Designing a minibinder against a NifU C-terminal domain

A lone tyrosine sits in the helical site considered here, among aliphatic side chains and several lysines and arginines. The target is a NIF system FeS cluster assembly NifU C-terminal domain-containing protein, and its partner is an 84-residue minibinder.

Target sequence: MQDKVKDVLDKVRPYLVRDGGNVELVGIEGGTVKVKLVGACAGCPHSQMTLKNGIEKILKQEIPEVTEVVAV

Starting binder: SDMFDAIERILRRRGARVSPEVLFNLHGLGVQRLQRRGYSDEEIEEFLEEAIAELVRALRAGREVDVERLVRRAARRFIRRHRQ

Computed backbone of the complex, before any changes:
Amino acid sequence: MQDKVKDVLDKVRPYLVRDGGNVELVGIEGGTVKVKLVGACAGCPHSQMTLKNGIEKILKQEIPEVTEVVAV
Amino acid sequence: SDMFDAIERILRRRGARVSPEVLFNLHGLGVQRLQRRGYSDEEIEEFLEEAIAELVRALRAGREVDVERLVRRAARRFIRRHRQ
Repeated sequence: MQDKVKDVLDKVRPYLVRDGGNVELVGIEGGTVKVKLVGACAGCPHSQMTLKNGIEKILKQEIPEVTEVVAV
Repeated sequence: SDMFDAIERILRRRGARVSPEVLFNLHGLGVQRLQRRGYSDEEIEEFLEEAIAELVRALRAGREVDVERLVRRAARRFIRRHRQ
């Protein structure tokens, strides 16, 4: 599962980088994927929560075992 | 409840796949741009309906679609029509 999560995040990353951000995989426990959103919107918690939701939609679509994504 | 939910709902209703390219271009180049200009969620959802309809029509016509360019054009057109 970890390799698949990394592959999906790599597909999302260019769009975050275009907007001055990035994403790091922090860890996976069970069906919970922990990510860290960094960059231009780091001081904007609402934007971080919204971007996390977008990442979650892609991860759940591609990896059925993923149940949630949390931003740390 | 958030605009990623709206994008996903509209894409799925029209039979389109939720890909990173489509999802994050619509959000980053459309939704966020309109939010910065002060458009309401209802107005932004109207933009999404129009942009996604244009995207789906182009794909069904067999055209190769530059999603970034399509979304930028749709946003400019929407702003001209709904001047703030």

Every structure and every effect on binding described here comes from computational prediction, not measurement.

At the start, binder helix 1 lies against the target from Thr50 to Gln61, while helix 2 spans that stretch and the one around the tyrosine, Tyr15. Each design is built from the best so far, called the reference, and compared with it. Substitutions carry forward only when they improve on it.

The first design makes Pro20→Ile in helix 2, where the proline rests on target Lys11, Val12 and Ile58. Predicted binding is improved, and this becomes the reference. Isoleucine keeps those partners and adds target Tyr15, probably filling the hydrophobic patch more completely.

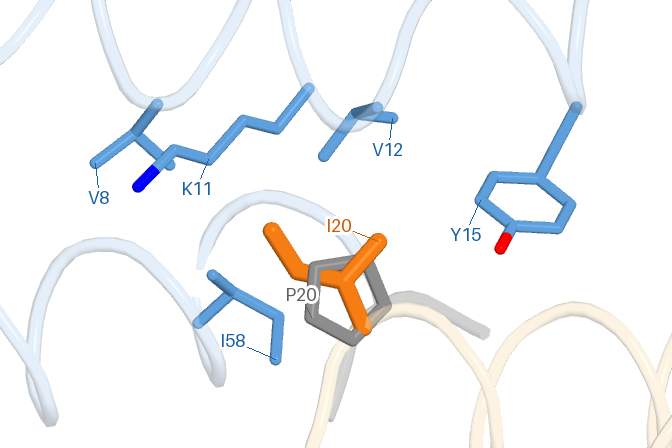
Pro20→Ile, with the old side chain gray, the new one orange, and target Val8, Lys11, Val12, Tyr15 and Ile58 blue. Each close-up shows one of several predicted models, with close polar atoms joined by dashes; the description keeps to bonds found in a majority of the models.

Ile20→Val + Glu21→Gln + Leu29→Arg changes that isoleucine, a glutamate grazing target Tyr15 and a leucine against target Arg18. The design comes out behind in the prediction. Val20 keeps the same partners and Gln21 meets Tyr15. Arg29 pairs with target Asp19 but brings positive charge close to Arg18, so repulsion is one possible cost, and the smaller valine another.

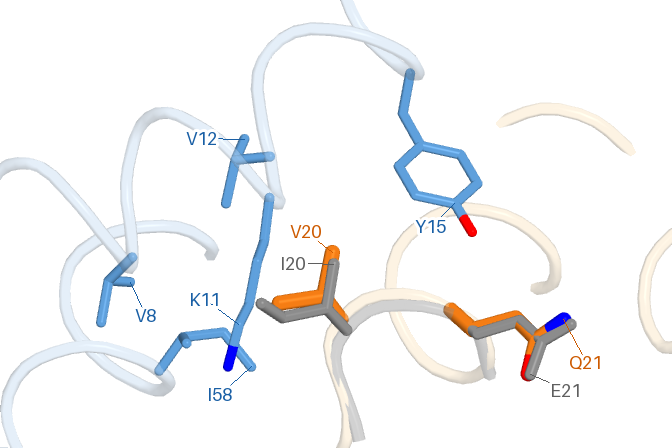
Ile20→Val + Glu21→Gln beside target Lys11, Val12, Tyr15 and Ile58.

Asn25→Met replaces a helix 2 residue that touches target Tyr15 and hydrogen-bonds to Arg18. Predicted affinity is much lower. Methionine still reaches Tyr15, but the hydrogen bond disappears, as does a backbone hydrogen bond between binder Phe24 and Arg18. The amide may hold that arginine in position.

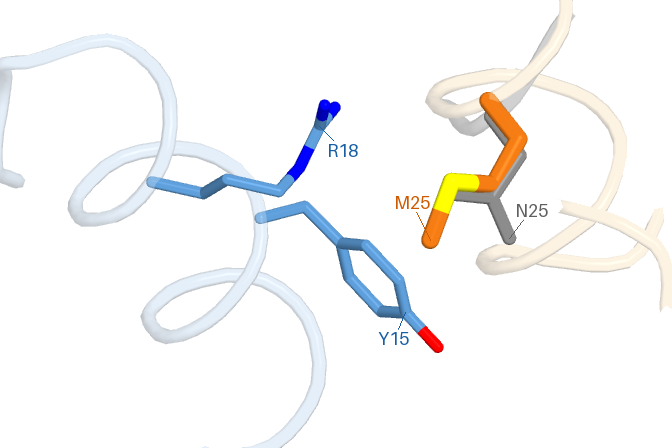
Asn25→Met with target Tyr15 and Arg18.

Ile20→Arg alters the residue lying among target Lys11, Val12, Tyr15 and Ile58. It is predicted to be strongly deleterious, and the binder can no longer be placed reliably. A long cation presumably suits neither the nonpolar patch nor the neighboring lysine.

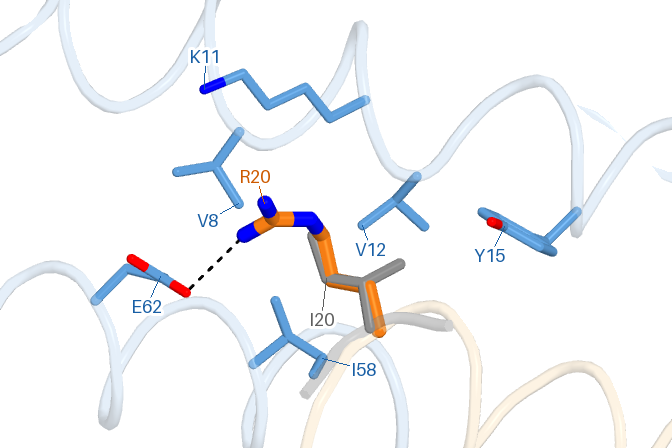
Ile20→Arg near target Lys11, Val12, Tyr15, Ile58 and Glu62.

In helix 1, Phe4→Gln exchanges a ring that covers target Thr50, Gly54 and Lys57. The modelled interaction gets much weaker. Glutamine touches the same residues, so the difference probably lies in the quality of the packing. Glycine leaves a flat opening on a helix, which a broad nonpolar ring can cover better than an amide.

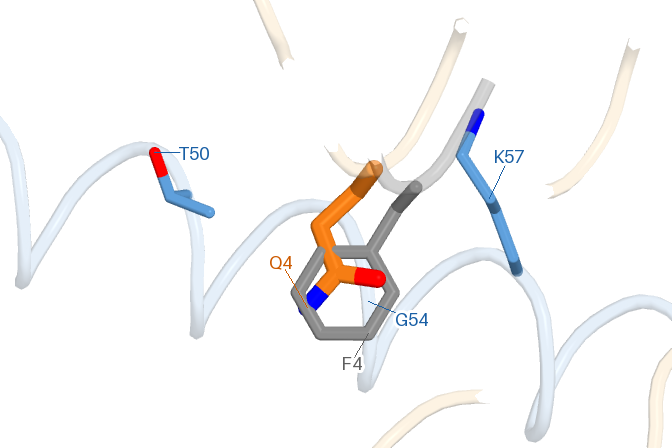
Phe4→Gln against target Thr50, Gly54 and Lys57.

Leu29→Gln changes the helix 2 leucine alongside target Arg18. Predicted binding is reduced. The contact survives, and binder Glu68 even gains a salt bridge to Arg18. Leucine may simply be the better match for the hydrocarbon stem of arginine.

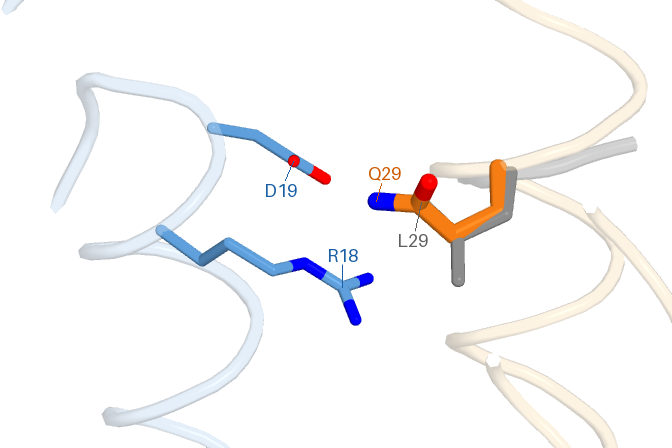
Leu29→Gln with target Arg18 and Asp19.

Next is Asp2→Leu + Glu8→Gln + Ser19→Tyr. In the reference, Asp2 hydrogen-bonds to target Asn53, Glu8 forms a salt bridge with Lys57, and the loop residue Ser19 brushes Ile58. Predicted affinity is lower. Leu2 has no stable partner, Gln8 hydrogen-bonds to Lys57, and Tyr19 lies on Ile58. The binder also shifts, losing its Asp5 salt bridge to Lys57 and its Val18 backbone hydrogen bond to Gln61. These polar losses may outweigh the added packing.

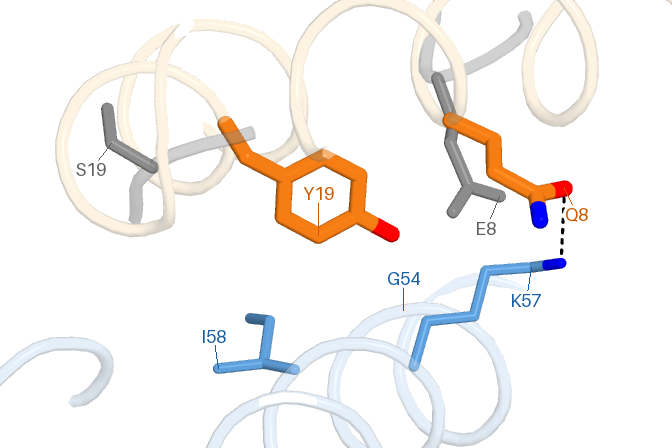
Glu8→Gln + Ser19→Tyr near target Gly54, Lys57 and Ile58.

Asp5→Tyr changes the other helix 1 acid paired with target Lys57. This design falls far behind in the prediction. Tyrosine leans on the lysine but cannot complement its charge, and either the missing charge or the added bulk could be responsible.

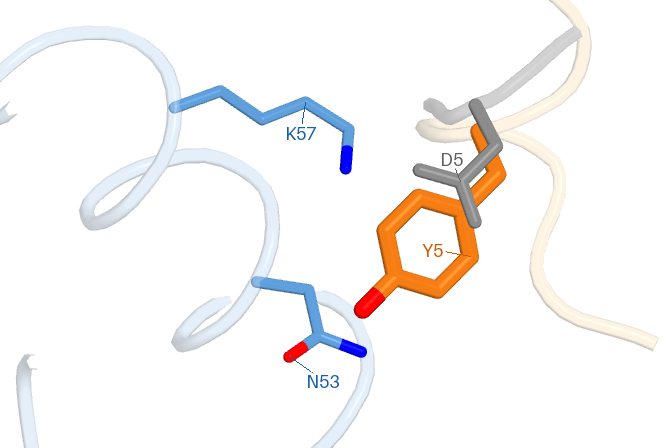
Asp5→Tyr beside target Asn53 and Lys57.

Phe4→Asn + Gln35→Leu + Arg36→Tyr replaces the ring over target Thr50, Gly54 and Lys57, along with two helix 2 residues that lack lasting target contacts. The combination is predicted to be deleterious. Asn4 hydrogen-bonds to the Thr50 backbone and touches Lys57 but leaves Gly54. This fits a preference for the ring, although the other substitutions may contribute.

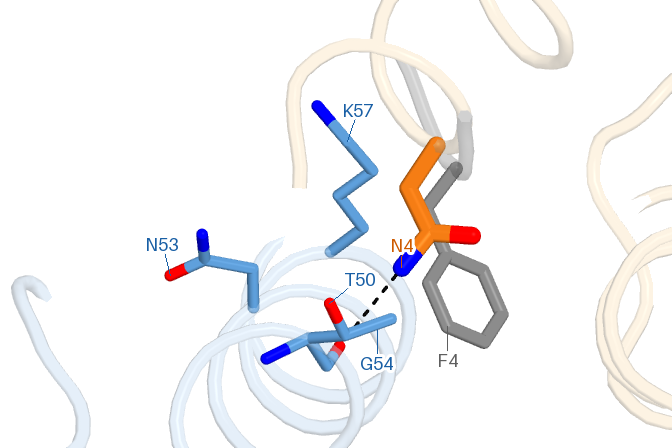
Phe4→Asn with target Thr50, Asn53, Gly54 and Lys57.

Phe4→Leu + Ser19→Gly + Ile20→Gln changes the same ring, the serine near target Ile58 and the isoleucine on the Val12 patch. Predicted binding is greatly reduced, and no dependable arrangement of the complex emerges. Weakening two hydrophobic contacts at once is a plausible cause, and glycine may also loosen the loop.

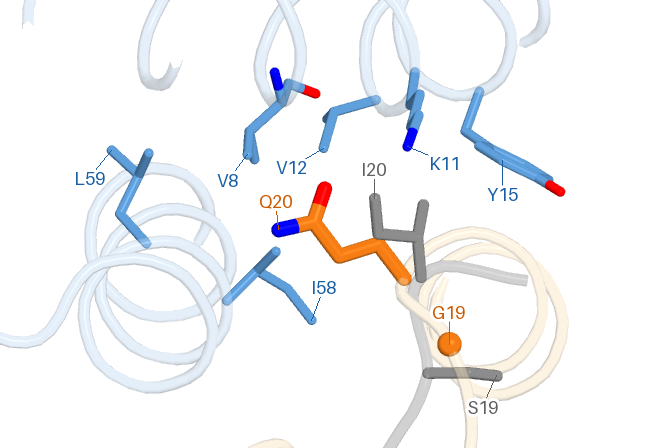
Ile20→Gln + Ser19→Gly, laid onto the earlier design's pose, near target Lys11, Val12, Tyr15 and Ile58.

In Ser19→Glu + Leu23→Phe + His27→Tyr, the old serine skims target Ile58, while in helix 2 the leucine contacts Ile58 and the histidine Thr50. The modelled interaction gets stronger, and all three substitutions enter the reference. Phe23 spreads across target Gly54, Lys57 and Ile58, Tyr27 reaches Leu51 as well as Thr50, and Glu19 stays marginal. Wider aromatic coverage is the likely gain, though no single substitution can be credited.

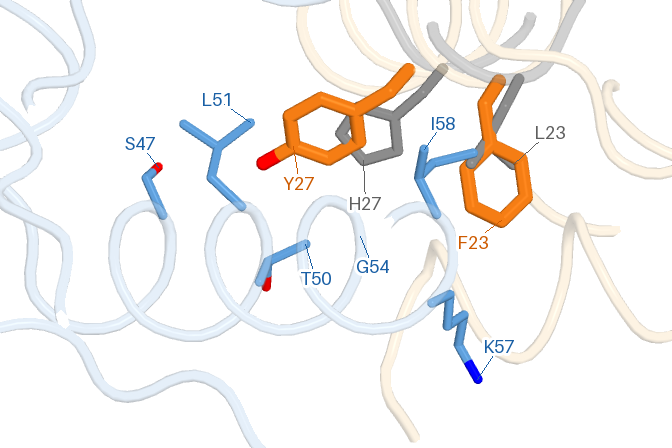
Leu23→Phe + His27→Tyr along target Ser47, Thr50, Leu51, Gly54, Lys57 and Ile58.

Val22→Ile enlarges a helix 2 residue with no consistent target partner. Predicted binding is essentially unchanged, so valine stays. Isoleucine finds no partner either, which probably explains the neutral result.

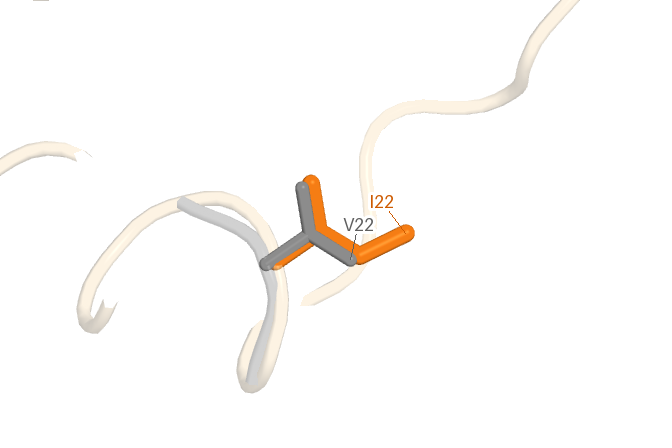
Val22→Ile, with no target residue near enough to draw.

Glu21→Phe + Phe23→Asp + Leu29→Phe alters the contacts with target Tyr15, the Gly54 region and Arg18, respectively. Predicted affinity is far lower. The binder's placement becomes uncertain, so new contacts cannot be read. Burying an aspartate where a ring lay would be costly, but the new phenylalanines could also interfere.

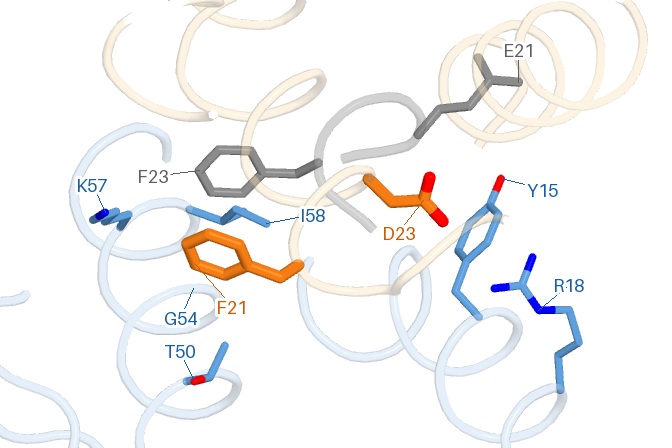
Phe23→Asp + Glu21→Phe with target Tyr15, Arg18, Thr50, Gly54, Lys57 and Ile58.

Glu8→Asp shortens a helix 1 acid that both lies against target Lys57 and pairs with its charge. The design comes out ahead in the prediction and becomes the reference. Asp8 keeps the salt bridge, and binder Phe4 gains target Asn53 while losing Leu51. Yet binder Asp5 loses its bridge and binder Arg12 approaches the like-charged Lys57, so the contacts do not clearly explain the gain.

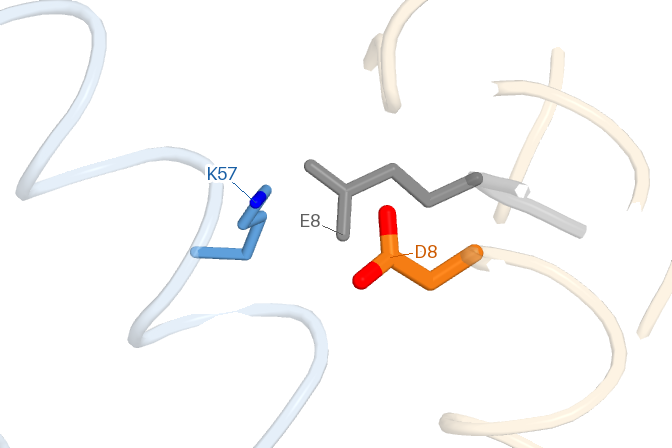
Glu8→Asp beside target Lys57.

Phe4→Arg + Phe23→Gln + Asn25→Phe replaces both rings now touching target Thr50 and Gly54, plus the amide bonded to Arg18. The set is predicted to be severely deleterious and yields no trustworthy binding geometry. It probably disrupts nonpolar packing and polar anchoring together.

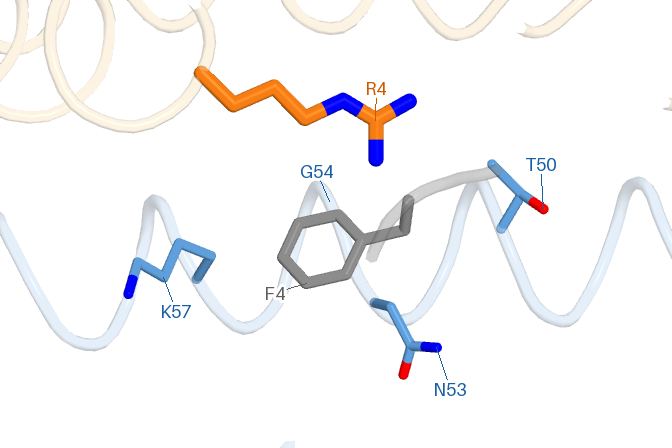
Phe4→Arg, laid onto the earlier design's pose, with target Thr50, Asn53, Gly54 and Lys57.

Consider Asn25→Gln + Tyr27→Arg + Glu68→Asp. Asn25 engages target Tyr15 and Arg18, Tyr27 covers Thr50 and Leu51 and now hydrogen-bonds to Ser47, and Glu68 in helix 4 just reaches Arg18. The modelled interaction becomes far weaker. Gln25 keeps its partners, Arg27 retains Leu51 but trades Ser47 and Thr50 for a salt bridge to Asp19, and Asp68 falls out of reach. Binder Phe24 also loses target Leu16 and its backbone bond with Arg18. The new ion pair apparently cannot repay these losses.

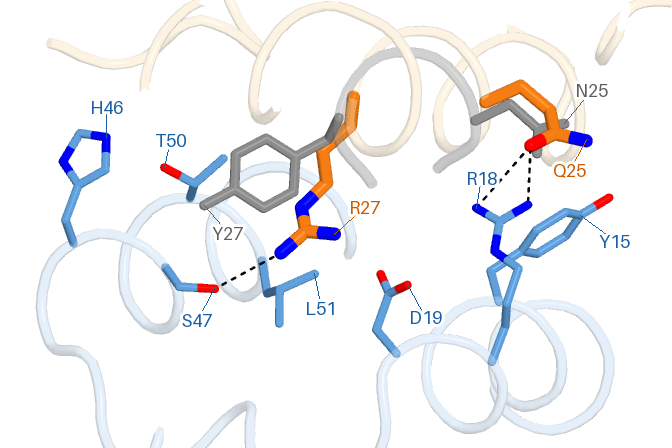
Tyr27→Arg + Asn25→Gln near target Tyr15, Arg18, Asp19, Ser47, Thr50 and Leu51.

Ser1→His changes the binder's N-terminal residue, which makes a backbone hydrogen bond with target His46. Predicted binding is sharply reduced. Histidine holds no stable contact, perhaps because only a small residue fits, although one lost terminal bond is a thin explanation for so large an effect.

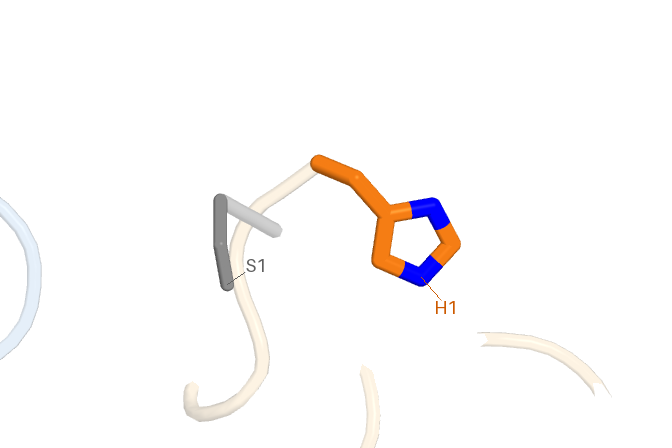
Ser1→His, with the old binder laid onto the new pose and no target residue close enough to draw.

The best design overall therefore carries Glu8→Asp + Ser19→Glu + Pro20→Ile + Leu23→Phe + His27→Tyr. It comes out far ahead of the start in the prediction, and its interface is modelled with confidence.

Final binder: SDMFDAIDRILRRRGARVEIEVFFNLYGLGVQRLQRRGYSDEEIEEFLEEAIAELVRALRAGREVDVERLVRRAARRFIRRHRQ

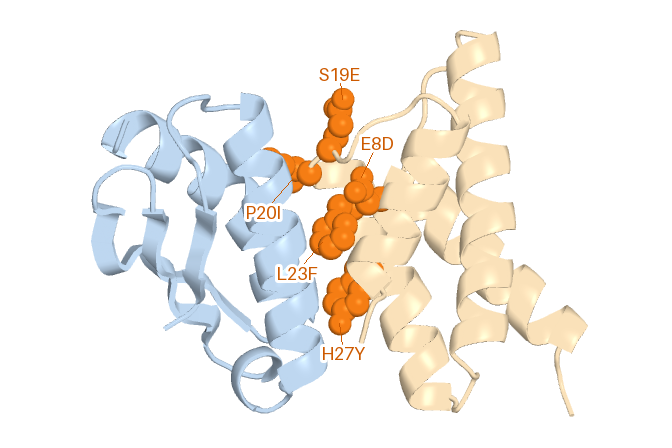
The final complex, with the target pale blue, the binder pale orange and the side chains that differ from the start as orange spheres.

For this target, the predictions favor a hydrophobic center with carefully placed polar edges. Binder position 20 does best with isoleucine against target Val12, Tyr15 and Ile58. Aromatic rings at binder positions 4, 23 and 27 cover the surface around target Thr50 and Gly54, with position 4 the only one tested alone. Binder Phe24, never varied, links the Tyr15 region to target Leu51.

At the edges, the predictions favor binder Asn25 and Leu29 beside target Arg18, aspartates at binder positions 5 and 8 near target Lys57, and serine at position 1. They argue against charged or amide side chains in the hydrophobic center, against giving up the hydrogen bonds to Arg18, and against accepting a new salt bridge at the price of established packing.